# Designing a minibinder for NrdH-redoxin

How can a small helical protein hold a surface that is both charged and greasy? This site on NrdH-redoxin from Kocuria sets an arginine-rich helix beside strand and loop residues that mix aromatic rings with acidic groups. A binder has to displace water here without leaving buried charges unpartnered.

Target sequence: MSTLPAGPAVTLLTRPGCHLCEAARAAVARVTGDLGLGWTELDVDQDPELARRHAEEIPVVLVDGVPRDFWQIDERRLTRLLRERLAG

Starting binder, 81 residues: SSKEELLRRLRRILRKFNKALDKGDRKELEEAIKELEEIIEKNLSSPKKEKYLRAMKEVREEYEEEQFLVKLLIKDIREQQ

The two are predicted to dock like this:
């Protein structure tokens, strides 16, 4: 497995019954896949603090713990942000 | 209500941004920016008005970031009581 520093951490926060979450999963998977990055999904209902903090922005994509987009994920913008993190 | 009317206008601007970005239509993008600035000027009070106008200045000509500001504003308005 690669010994390079891990790229930016990409996390998608979701909730059961979320109408936009399947599209968000697909968007994040496409962007990270194109860049050779992994990502994780967290169900906010498993963590009351996360659920509270992010209630009005589910689904939300976090990059290194910082919310960068929510609802319908803009793939072009996310790609640009992740490329900038990889270059830096 | 005026909140719902404001949200409807902002969602229309968001759709205009999406369409114009897909086409690379700079004129349409600039029109959407003008509409957004007018909504901010006429409908927000301090300190939120100044926050968003400053953010618009900082991301001038970064149209994807200006579009993201529309989404943030929509979220802010929805979160108001």
């Amino acid at each position: 497995m690669s010994t390079l520093p891990a790229g930016p951490a990409v996390t998608l926060l979701t909730r059961p019954g979320c109408h936009l979450c399947e599209a968000a999963r697909a968007a994040v998977a496409r962007v990270t896949g194109d860049l050779g990055l992994g990502w994780t999904e967290l169900d906010v209902d498993q963590d009351p603090e996360l659920a509270r903090r992010h209630a009005e922005e589910i689904p939300v994509v976090l990059v290194d713990g910082v919310p960068r987009d929510f609802w319908q994920i803009d793939e072009r913008r996310l790609t640009r942000l992740l490329r900038e993190r990889l270059a830096g | 209500s005026s909140k719902e009317e404001l949200l409807r206008r902002l969602r229309r601007i968001l759709r205009k941004f999406n369409k114009a970005l897909d086409k690379g239509d700079r004129k349409e993008l600039e029109e959407a920016i003008k509409e957004l600035e007018e909504i901010i000027e006429k409908n927000l009070s301090s300190p939120k008005k100044e926050k968003y106008l400053r953010a618009m200045k900082e991301v001038r000509e970064e149209y994807e970031e200006e579009q993201f500001l529309v989404k943030l504003l929509i979220k802010d308005i929805r979160e108001q009581q």

All structures and effects described here are computed, not measured, and each outcome reflects how a structure predictor rates the interface. Each variant is built on and compared with the parent, the best design so far. Replacements always refer to the binder.

## 1. Positions 64 and 68

Problem: What happens when helix 4 receives E64V and F68Q?

Solution: The variant ranks far worse, with no reliable binding pose. In the parent, Phe68 lies against target Arg68, Asp69, Phe70 and Arg77, while binder Glu64 pairs with target Arg80. Glutamine lacks the ring's broad face and valine lacks a charge, so either loss could matter.

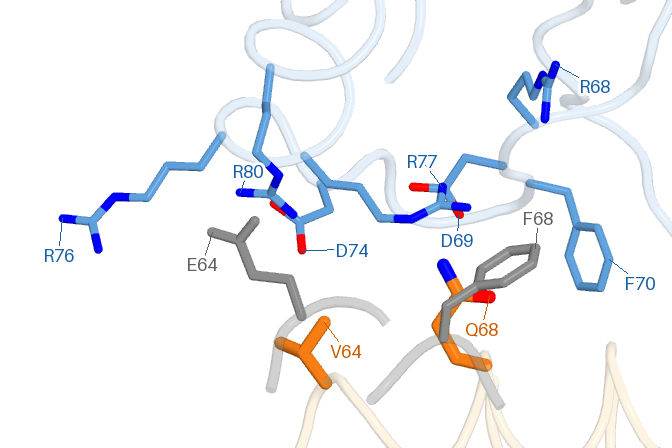
F68Q and E64V near target Phe70, Arg77 and Arg80, with old side chains gray, new ones orange and target residues blue. Throughout, dashed lines are the polar contacts of just the one model drawn; the text counts only contacts that most of the models share.

## 2. Positions 67 and 75

Problem: How does the binder fare with Q67M and K75R?

Solution: Predicted affinity is much lower, and the complex is uncertain. Binder Gln67 only grazes target Asp74, but binder Lys75 rests on target Phe70 and Trp71 and forms a salt bridge with Glu57. Arginine keeps the charge, though its wider tip may fit poorly. Methionine could also contribute.

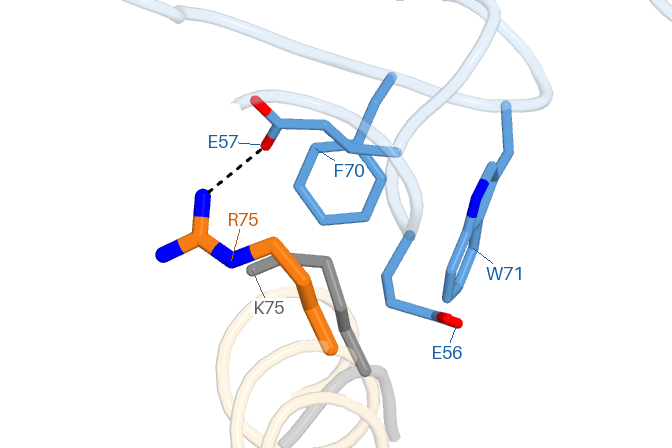
K75R beside target Glu57, Phe70 and Trp71.

## 3. Positions 68, 71 and 75

Problem: What do F68Y, K71R and K75Y do together?

Solution: The variant underperforms badly in silico and cannot be placed with confidence. The parent's Lys71 pairs with target Asp69 and hydrogen-bonds to the target backbone at Phe70 and Gln72, a geometry arginine may not reproduce. K75Y also removes the charge facing target Glu57. The effect of F68Y cannot be separated from these.

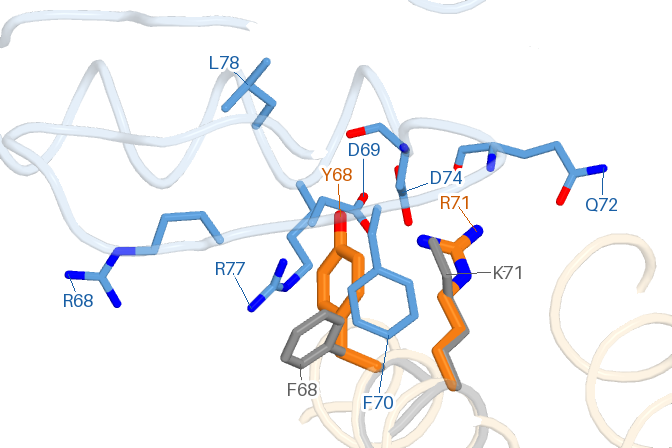
F68Y and K71R overlaid on the parent's pose, near target Asp69, Phe70 and Gln72.

## 4. Positions 18 and 21

Problem: What follows from N18D and L21N in helix 1?

Solution: The pair is predicted to be harmless, ranking about level with the parent. Binder position 18 has no lasting target contact before or after, and position 21 merely brushes target Arg76 in both forms. The starting design remains the parent.

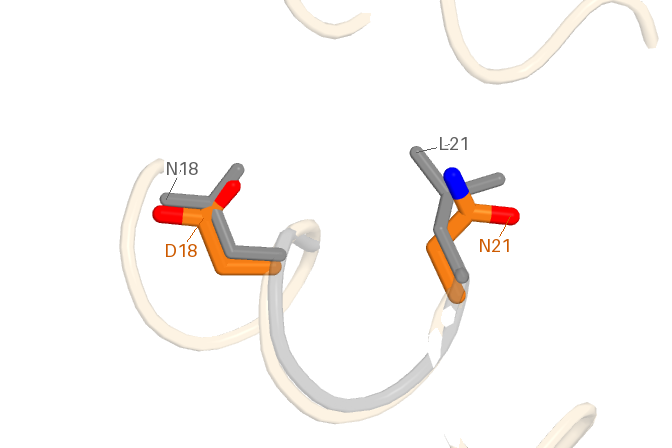
L21N and N18D, with no target residue near enough to show.

## 5. Positions 22, 68 and 78

Problem: How do D22Y, F68L and R78Q affect the design?

Solution: It is predicted to bind far more weakly, without a dependable pose. Tyrosine cannot keep the salt bridge from Asp22, in binder helix 1, to target Arg76. Leucine offers the target strand less flat surface than phenylalanine. Binder Arg78 only skims target Glu56 and Trp71, making it a less obvious cause.

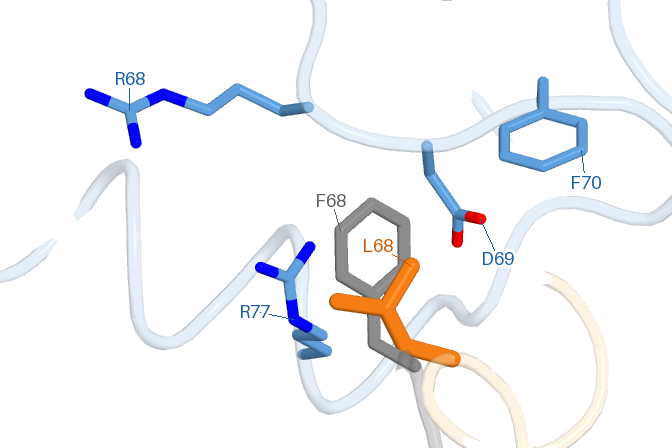
F68L beside target Arg68, Asp69, Phe70 and Arg77.

## 6. Positions 22 and 71

Problem: Where does a variant carrying D22Q and K71V rank?

Solution: It ranks far worse, and its placement is unclear. The replacements remove the charges that pair with target Arg76 and Asp69. Valine's short hydrocarbon side chain also cannot donate lysine's hydrogen bonds to the target backbone, which plausibly adds to the loss.

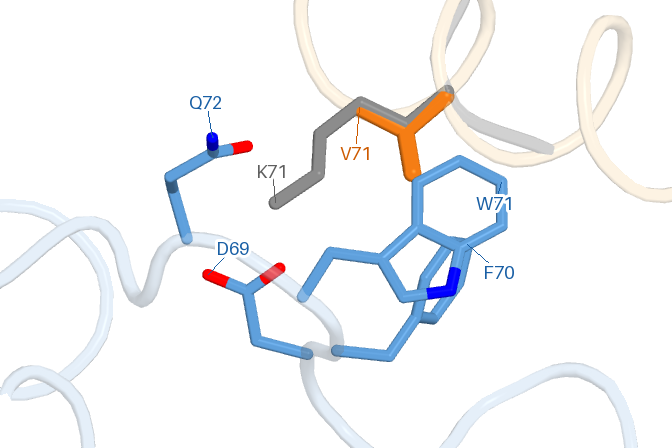
K71V superimposed on the parent's pose, with target Asp69, Phe70, Trp71 and Gln72.

## 7. Positions 64, 65 and 78

Problem: What is the effect of E64N, E65A and R78E?

Solution: The set is predicted to be very harmful, leaving no trustworthy complex. The parent's Glu64 pairs with target Arg80, and its Glu65 with target Arg77 and Arg80. Neutralizing both probably leaves the basic helix poorly matched, while R78E may put like charges together near target Glu56.

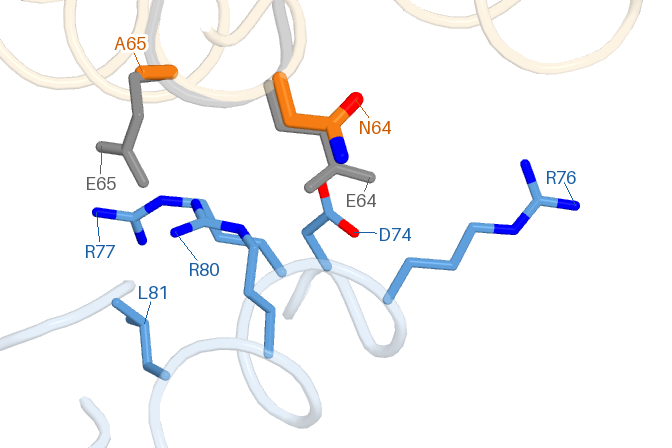
E64N and E65A laid over the parent's pose, near target Arg77 and Arg80.

## 8. Positions 62 and 68

Problem: What do E62D, in a loop, and F68Y, in helix 4, do together?

Solution: The variant outperforms the parent in silico and takes its place. Binder Glu62 has no stable partner, but the shorter Asp62 forms a salt bridge with target Arg80. Binder Tyr68 keeps phenylalanine's packing and adds a hydrogen bond to the backbone of target Arg68. Either could explain the gain, and the tyrosine's presence here suggests that variant 3 suffers from its lysine replacements.

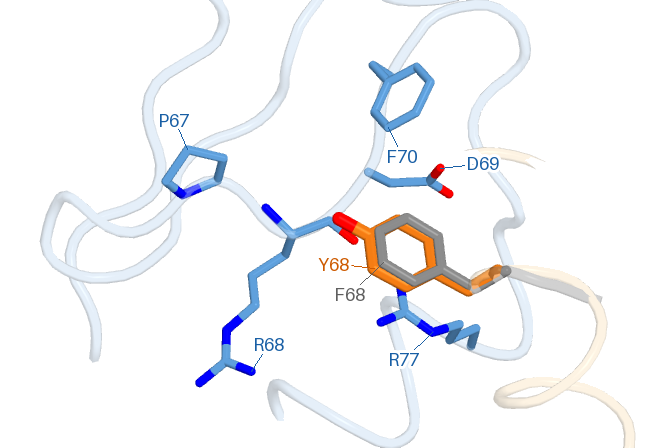
F68Y beside target Arg68, Asp69, Phe70 and Arg77.

## 9. Positions 65 and 68

Problem: How does the new parent respond to E65L and Y68L?

Solution: Predicted affinity is far lower, and no convincing pose emerges. Leucine at binder position 65 cannot form glutamate's salt bridges with target Arg77 and Arg80. At 68 it gives up both the ring and the hydroxyl that meet the target strand. Hydrophobicity alone seems a poor substitute.

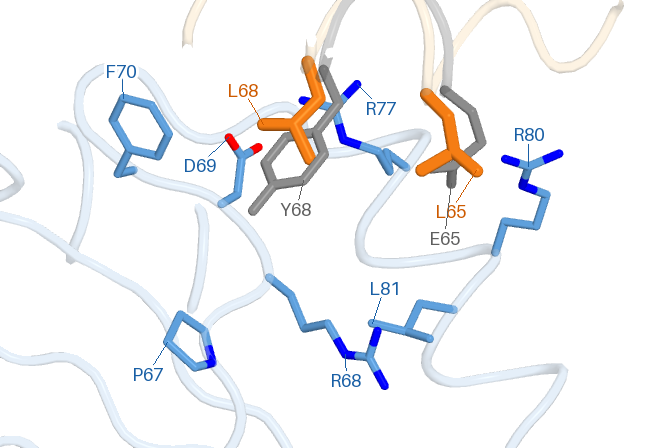
Y68L and E65L near target Arg68, Phe70, Arg77 and Arg80.

## 10. Positions 74, 78 and 79

Problem: What comes of I74W, R78D and E79R, toward the end of helix 4?

Solution: The variant ranks much worse, with its position on the target unresolved. The parent's Ile74 and Arg78 lie against target Trp71; its Arg78 also pairs with target Glu56, which its Glu79 touches. The new tryptophan may crowd target Trp71, and aspartate may repel target Glu56. The part played by E79R is unknown.

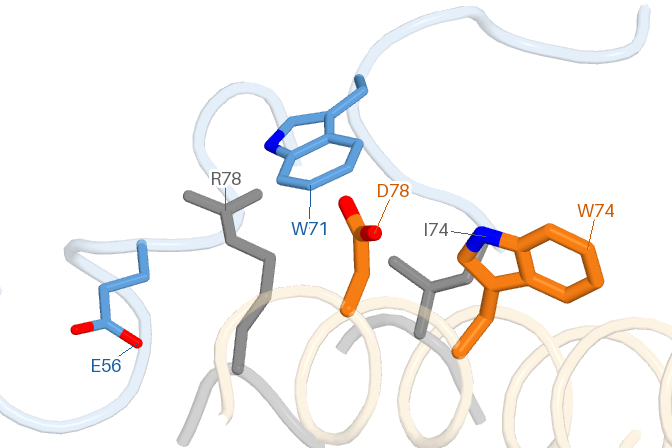
I74W and R78D beside target Glu56 and Trp71.

## 11. Positions 65, 72 and 74

Problem: How does a variant with E65Q, L72E and I74L compare?

Solution: It is predicted to bind much more weakly, and its pose is unreliable. E65Q removes the charge facing target Arg77 and Arg80. L72E puts a carboxylate, costly to bury, where leucine covers target Phe70, and I74L shifts the branching against target Trp71. Any of these could be responsible.

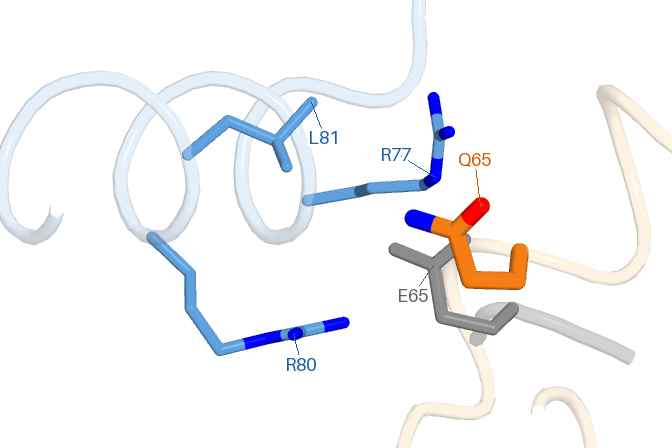
E65Q overlaid on the parent's pose, with target Arg77, Arg80 and Leu81.

## 12. Positions 26, 64 and 79

Problem: What happens with R26E in helix 2, plus E64L and E79R in helix 4?

Solution: The variant ranks far better and becomes the parent. Binder Glu64, by now paired with target Arg76 and Arg80, gives way to a leucine that nestles against target Arg76, Arg77 and Arg80. Arginine has a hydrocarbon stem, so nonpolar packing is a plausible source of the gain, though no variant isolates it.

Binder position 26 still has no steady target contact, and position 79 touches target Glu56 as before, now with an opposite charge. Elsewhere, binder Leu21 settles against target Arg76, and binder Lys75 loses its packing with target Glu57 but keeps the salt bridge.

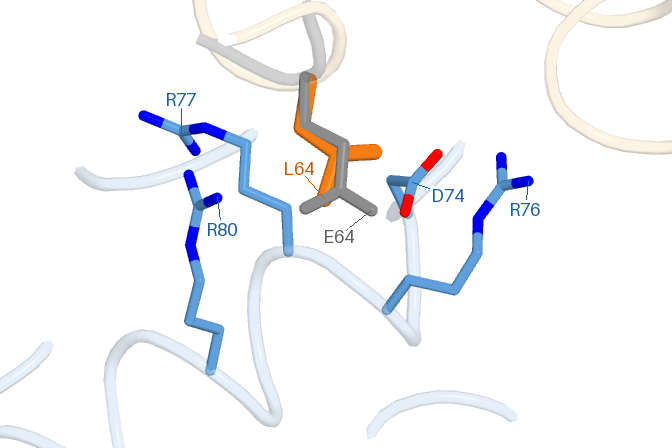
E64L among target Asp74, Arg76, Arg77 and Arg80.

## 13. Positions 65 and 75

Problem: What is the result of introducing tyrosines through E65Y and K75Y?

Solution: The pair is predicted to be very harmful, with no well-defined complex. Tyrosine can replace neither binder Glu65's salt bridges to target Arg77 and Arg80 nor binder Lys75's to target Glu57. Lost charge pairing is a likely cause, perhaps along with added bulk.

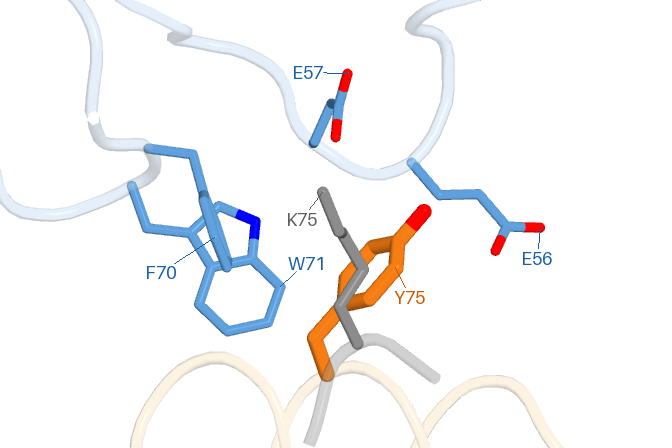
K75Y near target Glu57, Phe70 and Trp71.

## 14. Positions 18, 20 and 21

Problem: How do N18D, A20G and L21N in helix 1 affect this parent?

Solution: Predicted affinity is higher, and all three are carried forward. Unlike the asparagine before it, binder Asp18 engages target Arg76 through a salt bridge and a backbone hydrogen bond, despite the like charge of target Asp74 nearby. Binder Asn21 only grazes that arginine where leucine packs, binder Asp22 loses its bridge to it, and position 20 still makes no lasting contact.

Since N18D and L21N make little difference in variant 4, the gain may depend on the glycine or on the replacements adopted in between.

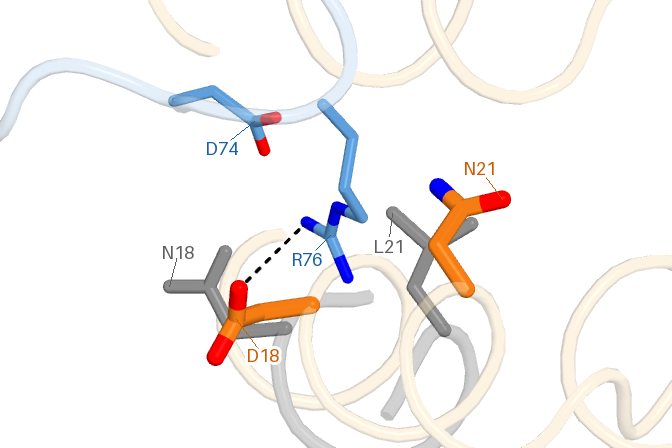
N18D and L21N beside target Asp74 and Arg76.

## 15. Positions 68 and 71

Problem: Where do Y68R and K71Q leave the design?

Solution: It underperforms heavily in silico, with no credible pose. Y68R trades a well-packed ring for a positive charge near target Arg68 and Arg77, which may repel it. Glutamine at binder position 71 can donate hydrogen bonds but cannot form lysine's salt bridge with target Asp69.

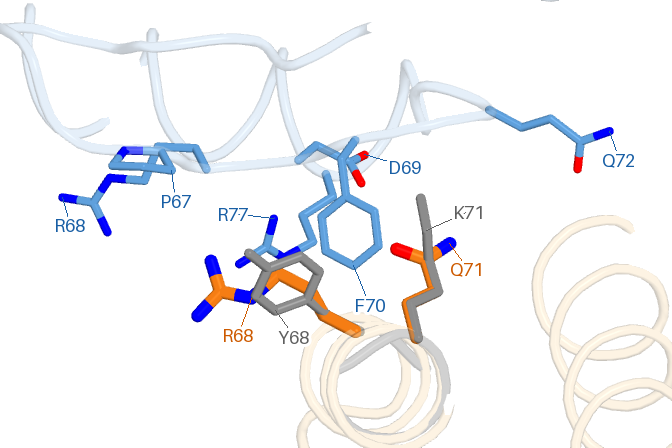
Y68R and K71Q superimposed on the parent's pose, near target Arg68, Asp69, Phe70 and Arg77.

## 16. Positions 18, 68 and 79

Problem: What follows from D18Y, Y68Q and R79H?

Solution: The variant ranks far worse. Binder Tyr18 loses the hold on target Arg76 and only brushes target Gln72. Binder Gln68 hydrogen-bonds to the backbone of target Arg68 and still meets target Arg77, but the ring's packing along the strand is gone. Binder His79 keeps the contact with target Glu56. The hydrogen bond apparently cannot offset the combined losses.

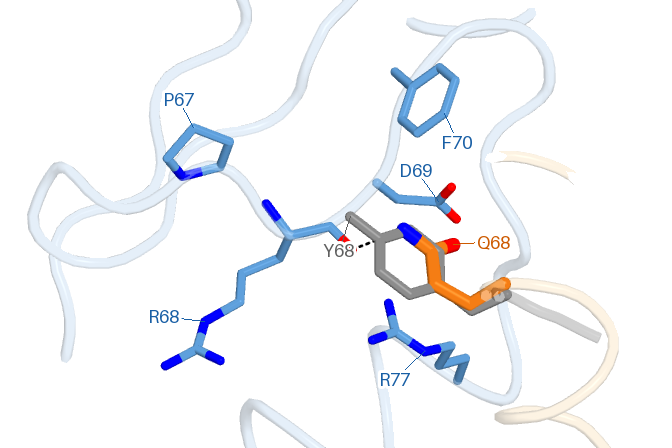
Y68Q beside target Arg68, Asp69, Phe70 and Arg77.

## 17. Positions 18, 22 and 62

Problem: How does the binder fare with D18N, D22E and D62I?

Solution: It is predicted to bind far more weakly. Neither Asn18 nor Glu22 of the binder holds a steady contact, and its Ile62 scarcely reaches target Arg80, so the aspartate bridges to target Arg76 and Arg80 disappear.

Binder Leu64 also loses contact with target Arg80, and binder Gln67 its hydrogen bond to target Asp74, suggesting that the aspartates help seat helix 4. A new salt bridge from binder Arg79 to target Glu56 does not compensate.

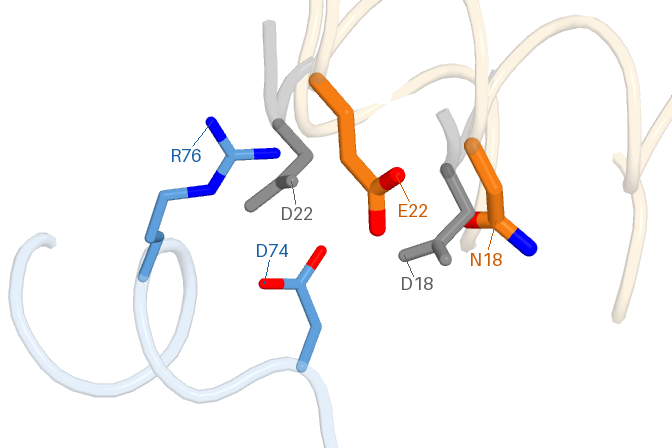
D18N and D22E near target Asp74 and Arg76.

## 18. Positions 64 and 68

Problem: What is the effect of L64F with Y68Q?

Solution: Predicted affinity is much lower, and the binder's placement is uncertain. Phenylalanine may be too bulky where leucine fits against the target's helical arginines. Glutamine again removes the ring facing the target strand, however, so L64F cannot be judged alone.

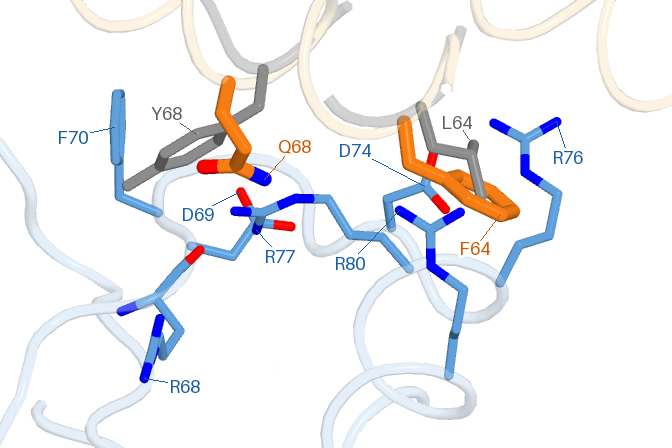
Y68Q and L64F laid over the parent's pose, with target Phe70, Arg76, Arg77 and Arg80.

## The resulting design and what the target wants

The best design overall is variant 14, which ranks far better than the start and has a confidently predicted interface. It carries N18D, A20G, L21N, R26E, E62D, E64L, F68Y and E79R.

Final sequence: SSKEELLRRLRRILRKFDKGNDKGDEKELEEAIKELEEIIEKNLSSPKKEKYLRAMKEVREDYLEEQYLVKLLIKDIRRQQ

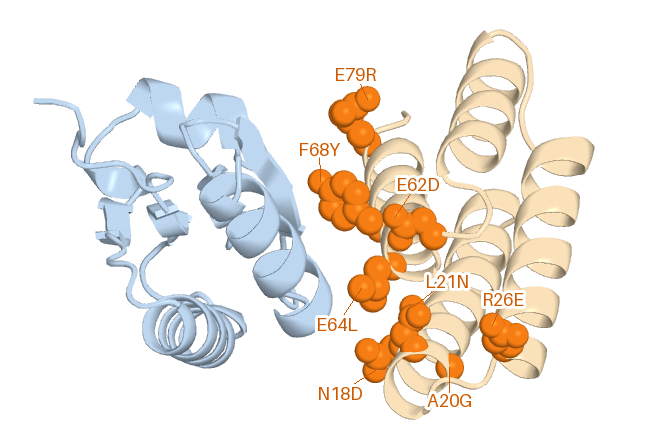
The whole final complex, with the target pale blue, the binder pale orange and side chains that differ from the start as orange spheres.

The predictions favor an interface carried by binder helix 4, with an aromatic ring at position 68 across the target strand. Tyrosine's extra hydrogen bond is absent from the final complex, so the ring seems the more lasting feature. They also favor binder Lys71 for target Asp69 and the nearby backbone, binder Lys75 for target Glu57, and nonpolar binder Leu72 and Ile74 against target Phe70 and Trp71.

Facing target Arg76, Arg77 and Arg80, the favored arrangement is leucine at binder position 64 for packing, with acids at 18, 62 and 65 to pair the charges. The predictions argue against removing the ring at 68, replacing either lysine, neutralizing those acids or placing an acid at 72 or 78. Because every variant combines replacements, each of these preferences remains an inference.